# A nanobody for an acid-rimmed sheet on an Enterococcus ASCH domain

The site on this ASCH domain-containing protein from Enterococcus posed a mixed chemical problem. Its strands displayed isoleucines beside glutamates, with histidines, a tyrosine and an aspartate in nearby loops. A binder had to cover greasy surface without leaving the neighbouring carboxylates short of water or polar partners.

Target sequence: MEQQHPTIHTLKIETEFFKAVKERRKTFEIRKNDRNFQVGDILILEEYMNGMYLDDECEAEVIYITDYAQREGYVVLGIELH

Starting nanobody: QVQLQESGGGLVQAGGSLRLSCAASGSVISKSLTTWYRQAPGKQREWVATMLTTGATRYASSVEGRFTLSRDNAKNTVYLQMNSLKPEDTAVYYCNLRYKREFYWGQGTQVTVSS

Here is the predicted structure of the unmutated complex.
Amino acid sequence: MEQQHPTIHTLKIETEFFKAVKERRKTFEIRKNDRNFQVGDILILEEYMNGMYLDDECEAEVIYITDYAQREGYVVLGIELH
Amino acid sequence: QVQLQESGGGLVQAGGSLRLSCAASGSVISKSLTTWYRQAPGKQREWVATMLTTGATRYASSVEGRFTLSRDNAKNTVYLQMNSLKPEDTAVYYCNLRYKREFYWGQGTQVTVSS
């Protein structure tokens, strides 16, 4: 599916990974590419735990994409927290 | 809920400038992701610029260097300063706001750039 830039994607992220992203220790996301992610897209990572949103989120930009060594349909998104 | 009012559109000569405003009800702009879109007749809606909740800004390549986002949190308003306008910028400009996981749209403001 063709995407306009930037596309804004809202994604659930489990609490432990959310914390690592916010602390700038985790600079990537591995995701099924069902959204046709593009460099320049904005991710809104919504903190999620036990089937519930926790009312916290962060904003990151996709700065790199690769499917190297991934299962079919999956990509590694390099992200930069804003 | 949040109400948005766009303003500042109008008719301007090529090379001119306009400043669009997106005013929100309540003190929400500093906690919101704000995006400008535009749509010319017969064309798909086009992303123009986004201000993240942090204040960071991103621009479509077609407007980068000519358009500048800013905000005034005290007035609960985001501005789009449009300089060096071209006839290709003619469109209805829409403000979109994401606040507490909800999206809000303004009614749009017409910008017409004559040669």
């Amino acid at each position: 599916m063709e995407q306009q830039h930037p596309t804004i994607h809202t994604l659930k992220i489990e609490t432990e990974f959310f914390k690592a992203v916010k602390e700038r220790r985790k600079t990537f996301e591995i995701r099924k590419n069902d959204r046709n992610f593009q460099v320049g897209d904005i991710l809104i990572l919504e903190e999620y735990m036990n089937g519930m949103y926790l009312d916290d989120e962060c904003e990151a930009e996709v700065i790199y994409i690769t499917d190297y060594a991934q299962r079919e349909g999956y990509v590694v998104l390099g992200i930069e927290l804003h | 809920q949040v109400q948005l009012q766009e303003s500042g559109g109008g008719l301007v000569q090529a090379g001119g400038s306009l400043r669009l405003s997106c005013a929100a009800s309540g003190s929400v702009i500093s906690k919101s992701l704000t995006t400008w879109y535009r749509q010319a007749p017969g064309k798909q809606r086009e992303w123009v610029a986004t201000m993240l909740t942090t204040g960071a800004t991103r621009y479509a390549s077609s407007v980068e260097g000519r358009f500048t986002l800013s905000r005034d949190n005290a007035k609960n308003t985001v501005y789009l300063q449009m300089n060096s306008l071209k006839p290709e910028d003619t469109a209805v400009y829409y403000c979109n706001l994401r606040y507490k996981r909800e999206f809000y749209w303004g009614q749009g403001t017409q910008v017409t750039v004559s040669s």

Nothing was tested at the bench, so all structures and binding effects are model predictions. Numbering is sequential along each chain, not by an antibody scheme. Every mutation was in the binder, and each variant was made from and compared with the current lead, initially the starting nanobody.

## Round 1

The mutation was R to H at position 101 in CDR3, where arginine formed a salt bridge with target E46 and lay against target Y53. The modelled interaction got weaker, and the starting design remained the current lead. The variant could not be placed reliably, perhaps because histidine is shorter and mostly neutral.

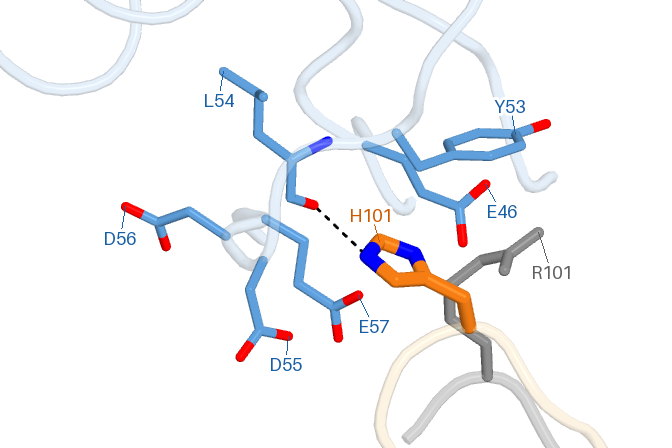
R to H at position 101 near target E46, Y53 and D55, with the old side chain gray, the new one orange and target residues blue. Dashes in these pictures mark polar contacts in a single prediction; the discussion ignores those that don't recur across predictions.

## Round 2

This round paired L to M at position 33 in CDR1 with F to Y at position 103 in CDR3. L33 touched target I8 and I44, while F103 had no steady partner. The modelled interaction strengthened, making this the current lead.

In a shifted pose, M33 kept I44, binder T50 and L52 took over I8, and binder T54 gained a backbone hydrogen bond to target E59. Binder L52 left target H82, and binder R98 left target I44. Y103 made no steady contact, so flexible methionine seemed the likelier cause, though neither mutation was tested alone.

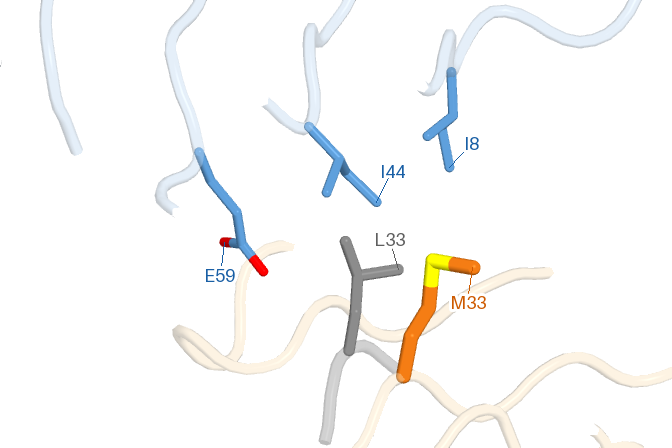
L to M at position 33, beside target I8, I44 and E59.

## Round 3

CDR2 received L to F at position 52, T to S at position 54 and R to M at position 58. L52 touched target I8, I42 and E59; T54 hydrogen-bonded to target E59 and touched H82; R58 bonded to the target G40 backbone and touched I42. The modelled interaction grew stronger, and all three were carried forward.

The pose moved again. F52 covered target I42, E59 and H82, S54 bonded to the target H82 backbone, and M58 met target P6. More nonpolar surface may have suited this patch, but the credit could not be divided.

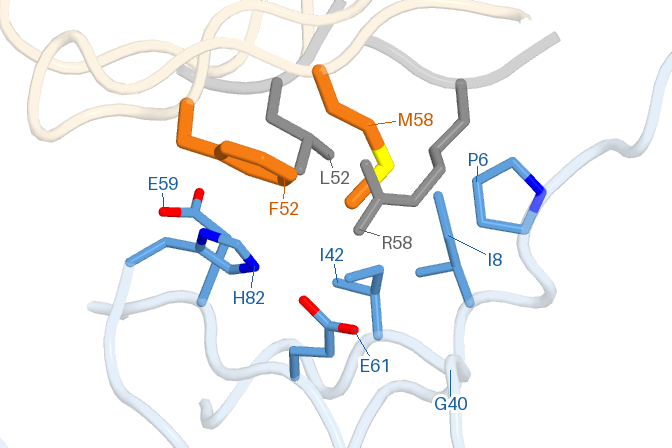
L to F at position 52 and R to M at position 58, among target P6, I42, E59 and H82.

## Round 4

The mutations were M to L at position 33, M to Q at position 58 and R to I at position 101. M33 rested on target I44 and E59, M58 on target P6, and R101 on target E46 and Y53. The modelled interaction became far weaker, and none was kept. No dependable pose emerged; losing the E46 salt bridge was one plausible cause.

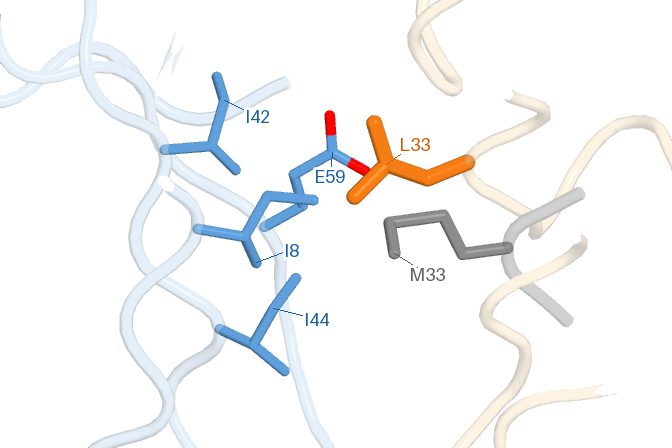
M to L at position 33, near target I8, I42, I44 and E59.

## Round 5

M to I at position 33 came with R to N at position 98 in CDR3. Both old residues touched target I44, and R98 formed salt bridges with target E46 and E57. A much weaker modelled interaction left the current lead in place. The binding geometry was uncertain, but both replacements had less reach and may have loosened the packing over I44.

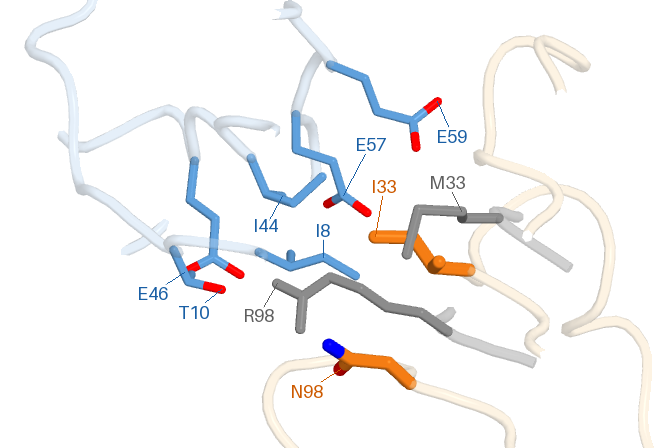
M to I at position 33 and R to N at position 98, with target I44, E46 and E57.

## Round 6

S to I at position 54 accompanied R to S at position 101. S54 had bonded to the target H82 backbone, and R101 had paired with target E46. The modelled interaction weakened sharply, and the pair was dropped. There was no trustworthy pose, although neither new side chain could have reproduced the bond it replaced.

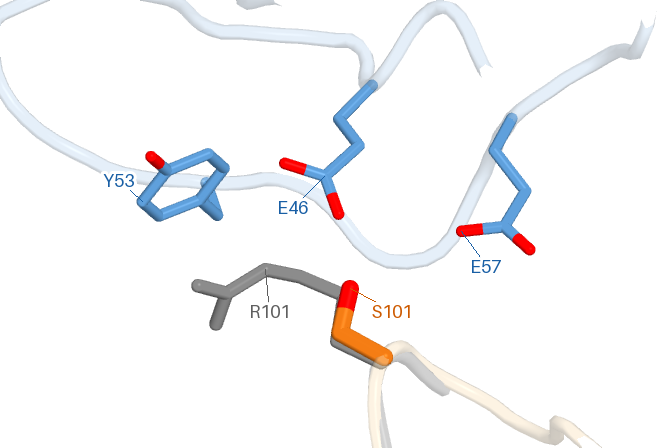
R to S at position 101, laid onto the earlier design's pose beside target E46, Y53 and E57.

## Round 7

This variant carried F to Q at position 52 and S to A at position 54. F52 covered target I42, E59 and H82, and S54 bonded to the H82 backbone. Its modelled interaction was far weaker, so the current lead stood. In a different pose, Q52 bonded to that backbone and A54 had no steady partner. The new bond probably could not replace both ring and hydroxyl.

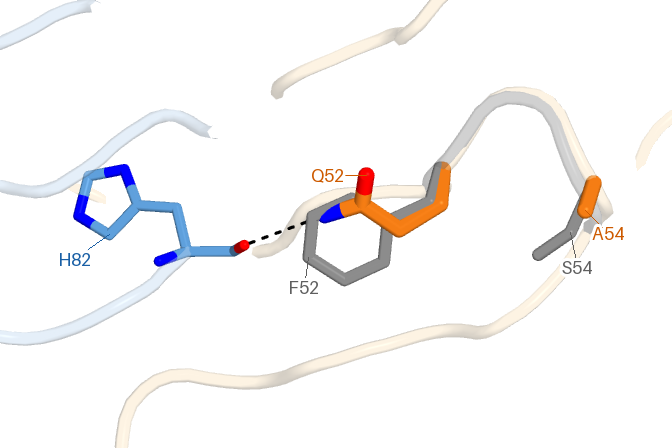
F to Q at position 52 and S to A at position 54 near target H82, with the old binder laid onto the new pose.

## Round 8

M to Y at position 33 and R to Y at position 98 replaced two residues over target I44, the latter also paired with target E46 and E57. Together they greatly weakened the modelled interaction and were discarded. No convincing pose was found, leaving the part played by each ring unresolved.

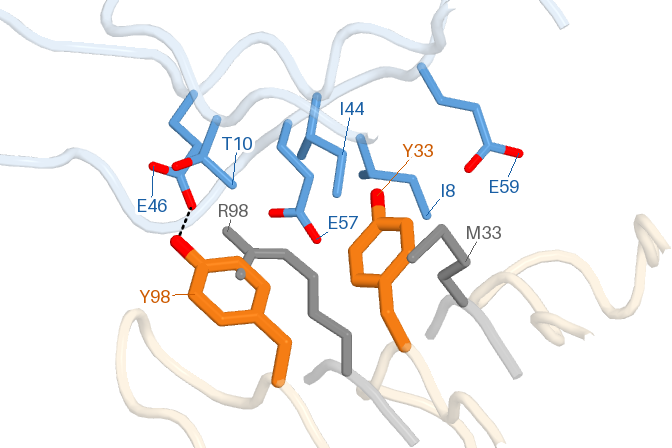
R to Y at position 98 and M to Y at position 33, around target I8, I44, E46 and E57.

## Round 9

The round combined F to E at position 52, S to V at position 54 and R to Y at position 101. F52 lay on target I42, E59 and H82, S54 bonded to target H82, and R101 engaged target E46 and Y53. The modelled interaction came out much weaker, and nothing was retained. Placement was unreliable; repulsion between binder E52 and target E59 may have contributed.

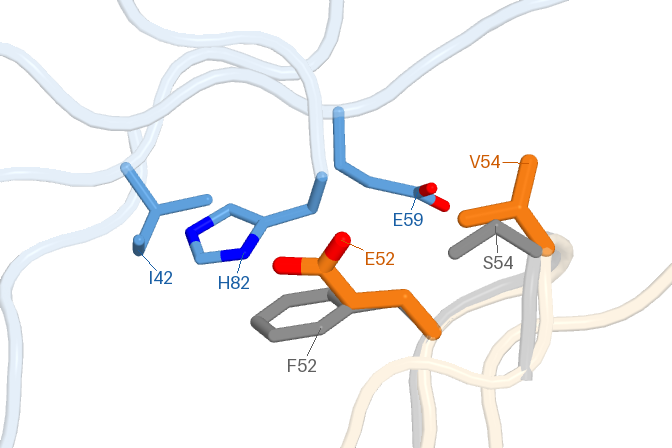
F to E at position 52 and S to V at position 54, laid onto the earlier design's pose by target I42, E59 and H82.

## Round 10

R to Y at position 101 was made alone, replacing the arginine that touched target Y53 and paired with target E46. The modelled interaction got far weaker, so arginine stayed.

Y101 still contacted both residues and hydrogen-bonded to the backbone of target D55 and D56, but the salt bridge was gone, as was the bond from binder S54 to target H82. Positive charge here apparently mattered more than added hydrogen bonds.

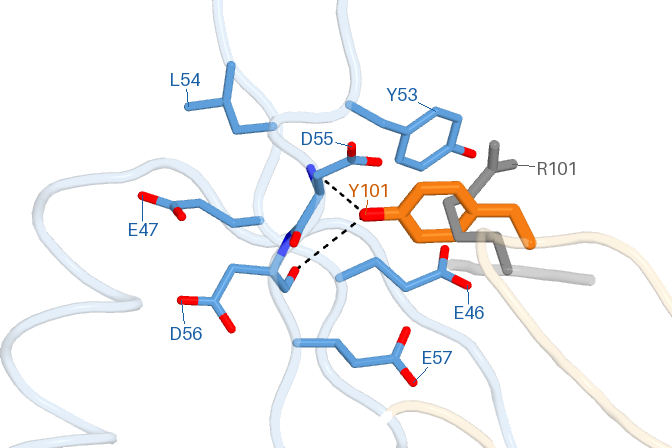
R to Y at position 101, among target E46, Y53, D55 and D56.

## Round 11

The mutations were S to V at position 54, R to Y at position 98 and R to Q at position 101. S54 bonded to target H82, both arginines paired with target E46, and R98 also paired with target E57. The modelled interaction weakened greatly, and the current lead was unchanged. The variant found no settled pose, possibly because this acidic patch lost both arginines at once.

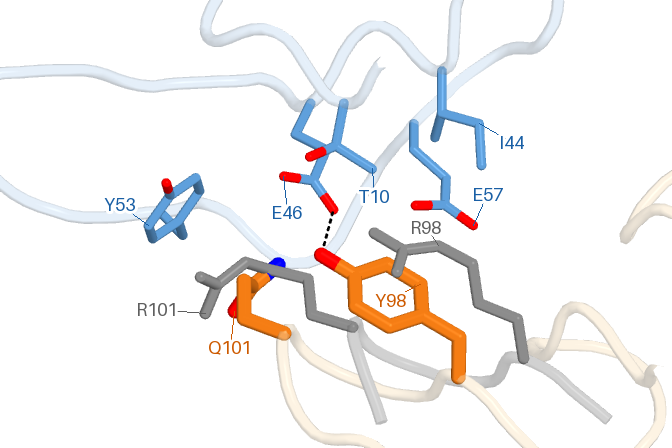
R to Y at position 98 and R to Q at position 101, facing target I44, E46, Y53 and E57.

## Round 12

R to K at position 98 altered the residue that lay on target I44 and bridged to target E46 and E57. The result was a weaker modelled interaction, and lysine was not adopted. K98 kept both salt bridges but lost the packing, and binder S54 lost its bond to target H82. Charge alone seemed insufficient here.

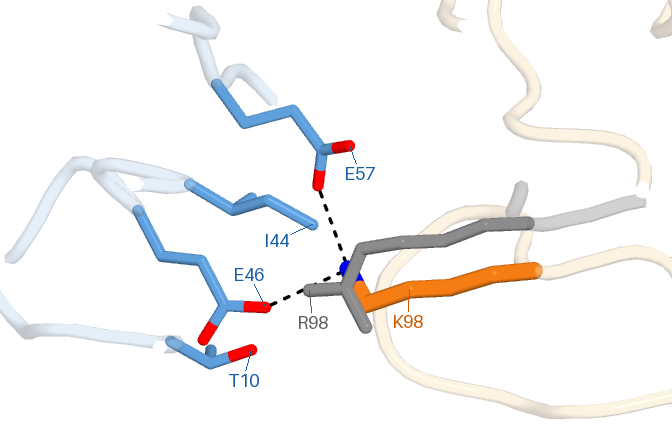
R to K at position 98, beside target T10, I44, E46 and E57.

## Round 13

R to Y at position 98 replaced the same arginine, with its contacts to target I44, E46 and E57. The modelled interaction became far stronger, and this variant became the current lead.

Y98 gave up the salt bridges but packed against I44 and hydrogen-bonded to E46. Binder M33 gained target I8, and binder T50 and M58 gained target I42, while some packing on target Q4, D55 and E59 lapsed. Tyrosine probably suited the boundary between greasy and acidic surface. The losses in rounds 8 and 11 therefore appeared to depend on its companion mutations.

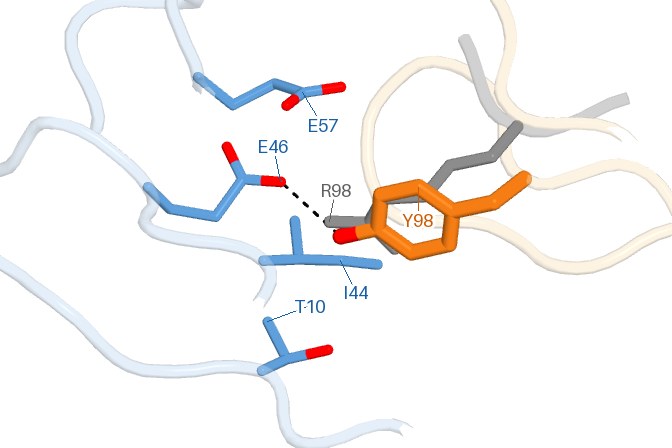
R to Y at position 98, beside target T10, I44, E46 and E57.

## Round 14

T to K at position 53 was joined by R to M at position 101. T53 held target E59 through backbone and side-chain hydrogen bonds; R101 touched target E46 and Y53 and now paired with target D55. The modelled interaction was much weaker, and both were set aside. No reliable pose remained, plausibly reflecting loss of the hydroxyl, the salt bridge or both.

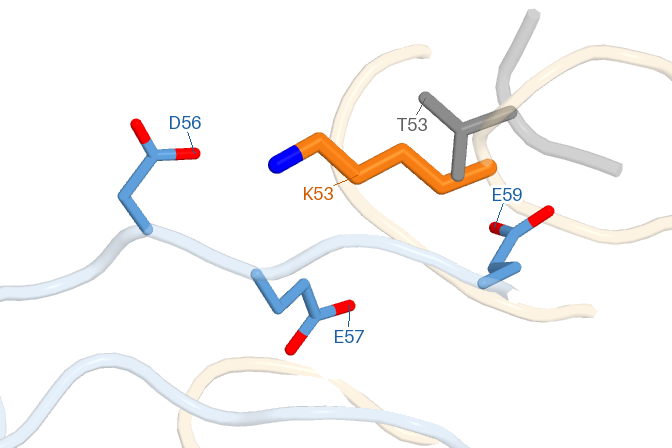
T to K at position 53, near target D56, E57 and E59.

## Round 15

This round made S to G at position 54, A to G at position 56 and R to N at position 101. S54 grazed target H82, A56 rested against it, and R101 engaged target E46, Y53 and D55. The modelled interaction weakened steeply, so the current lead held. All three replacements made only glancing contact. The missing salt bridge and a floppier CDR2 were both possible causes.

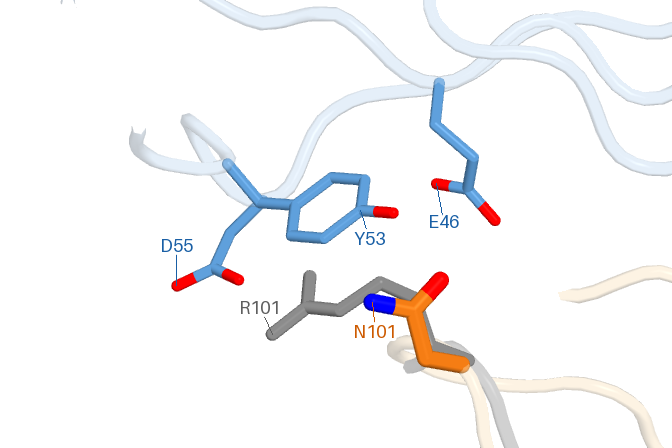
R to N at position 101, with target E46, Y53 and D55.

## Round 16

CDR2 received F to W at position 52, A to N at position 56 and M to R at position 58. F52 touched target I42, E59 and H82, A56 touched target H82, and M58 touched target P6, I42 and E61. A far weaker modelled interaction meant none was kept. The pose was undetermined, though three larger side chains may have crowded this patch.

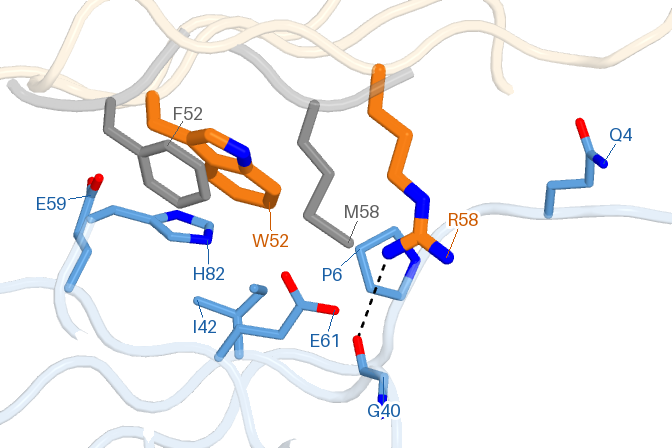
F to W at position 52 and M to R at position 58, among target P6, I42, E61 and H82.

## The best design

The round 13 variant was best overall, with a well-defined predicted interface and a far stronger modelled interaction than the start. It carried the new residues M33, F52, S54, M58, Y98 and Y103.

Final sequence: QVQLQESGGGLVQAGGSLRLSCAASGSVISKSMTTWYRQAPGKQREWVATMFTSGATMYASSVEGRFTLSRDNAKNTVYLQMNSLKPEDTAVYYCNLYYKREYYWGQGTQVTVSS

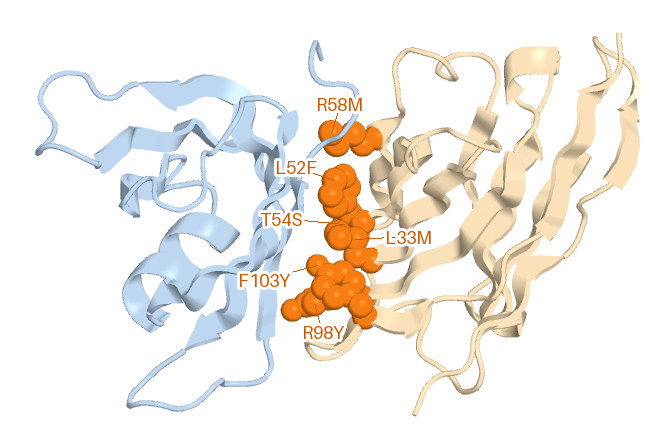
The final complex, with the target pale blue, the binder pale orange and side chains that differ from the start as orange spheres.

## What this target wants

The predictions favored nonpolar cover over target I8, I42 and I44, supplied by flexible methionines at binder positions 33 and 58 and phenylalanine at 52, though these were only tested in combinations. Around them, binder T53 hydrogen-bonded to target E59, small binder A56 sat against target H82, and framework W47 held target H5 and P6.

The clearest predicted preferences lay in CDR3. Position 98 favored tyrosine, which could both pack and hydrogen-bond, over arginine or lysine. Position 101 favored arginine within reach of target E46 or D55, and every variant lacking it fared worse. The predictions argued against removing that charge and, less directly, against polar residues at 52, a bulky ring at 33, or enlarging several CDR2 side chains together.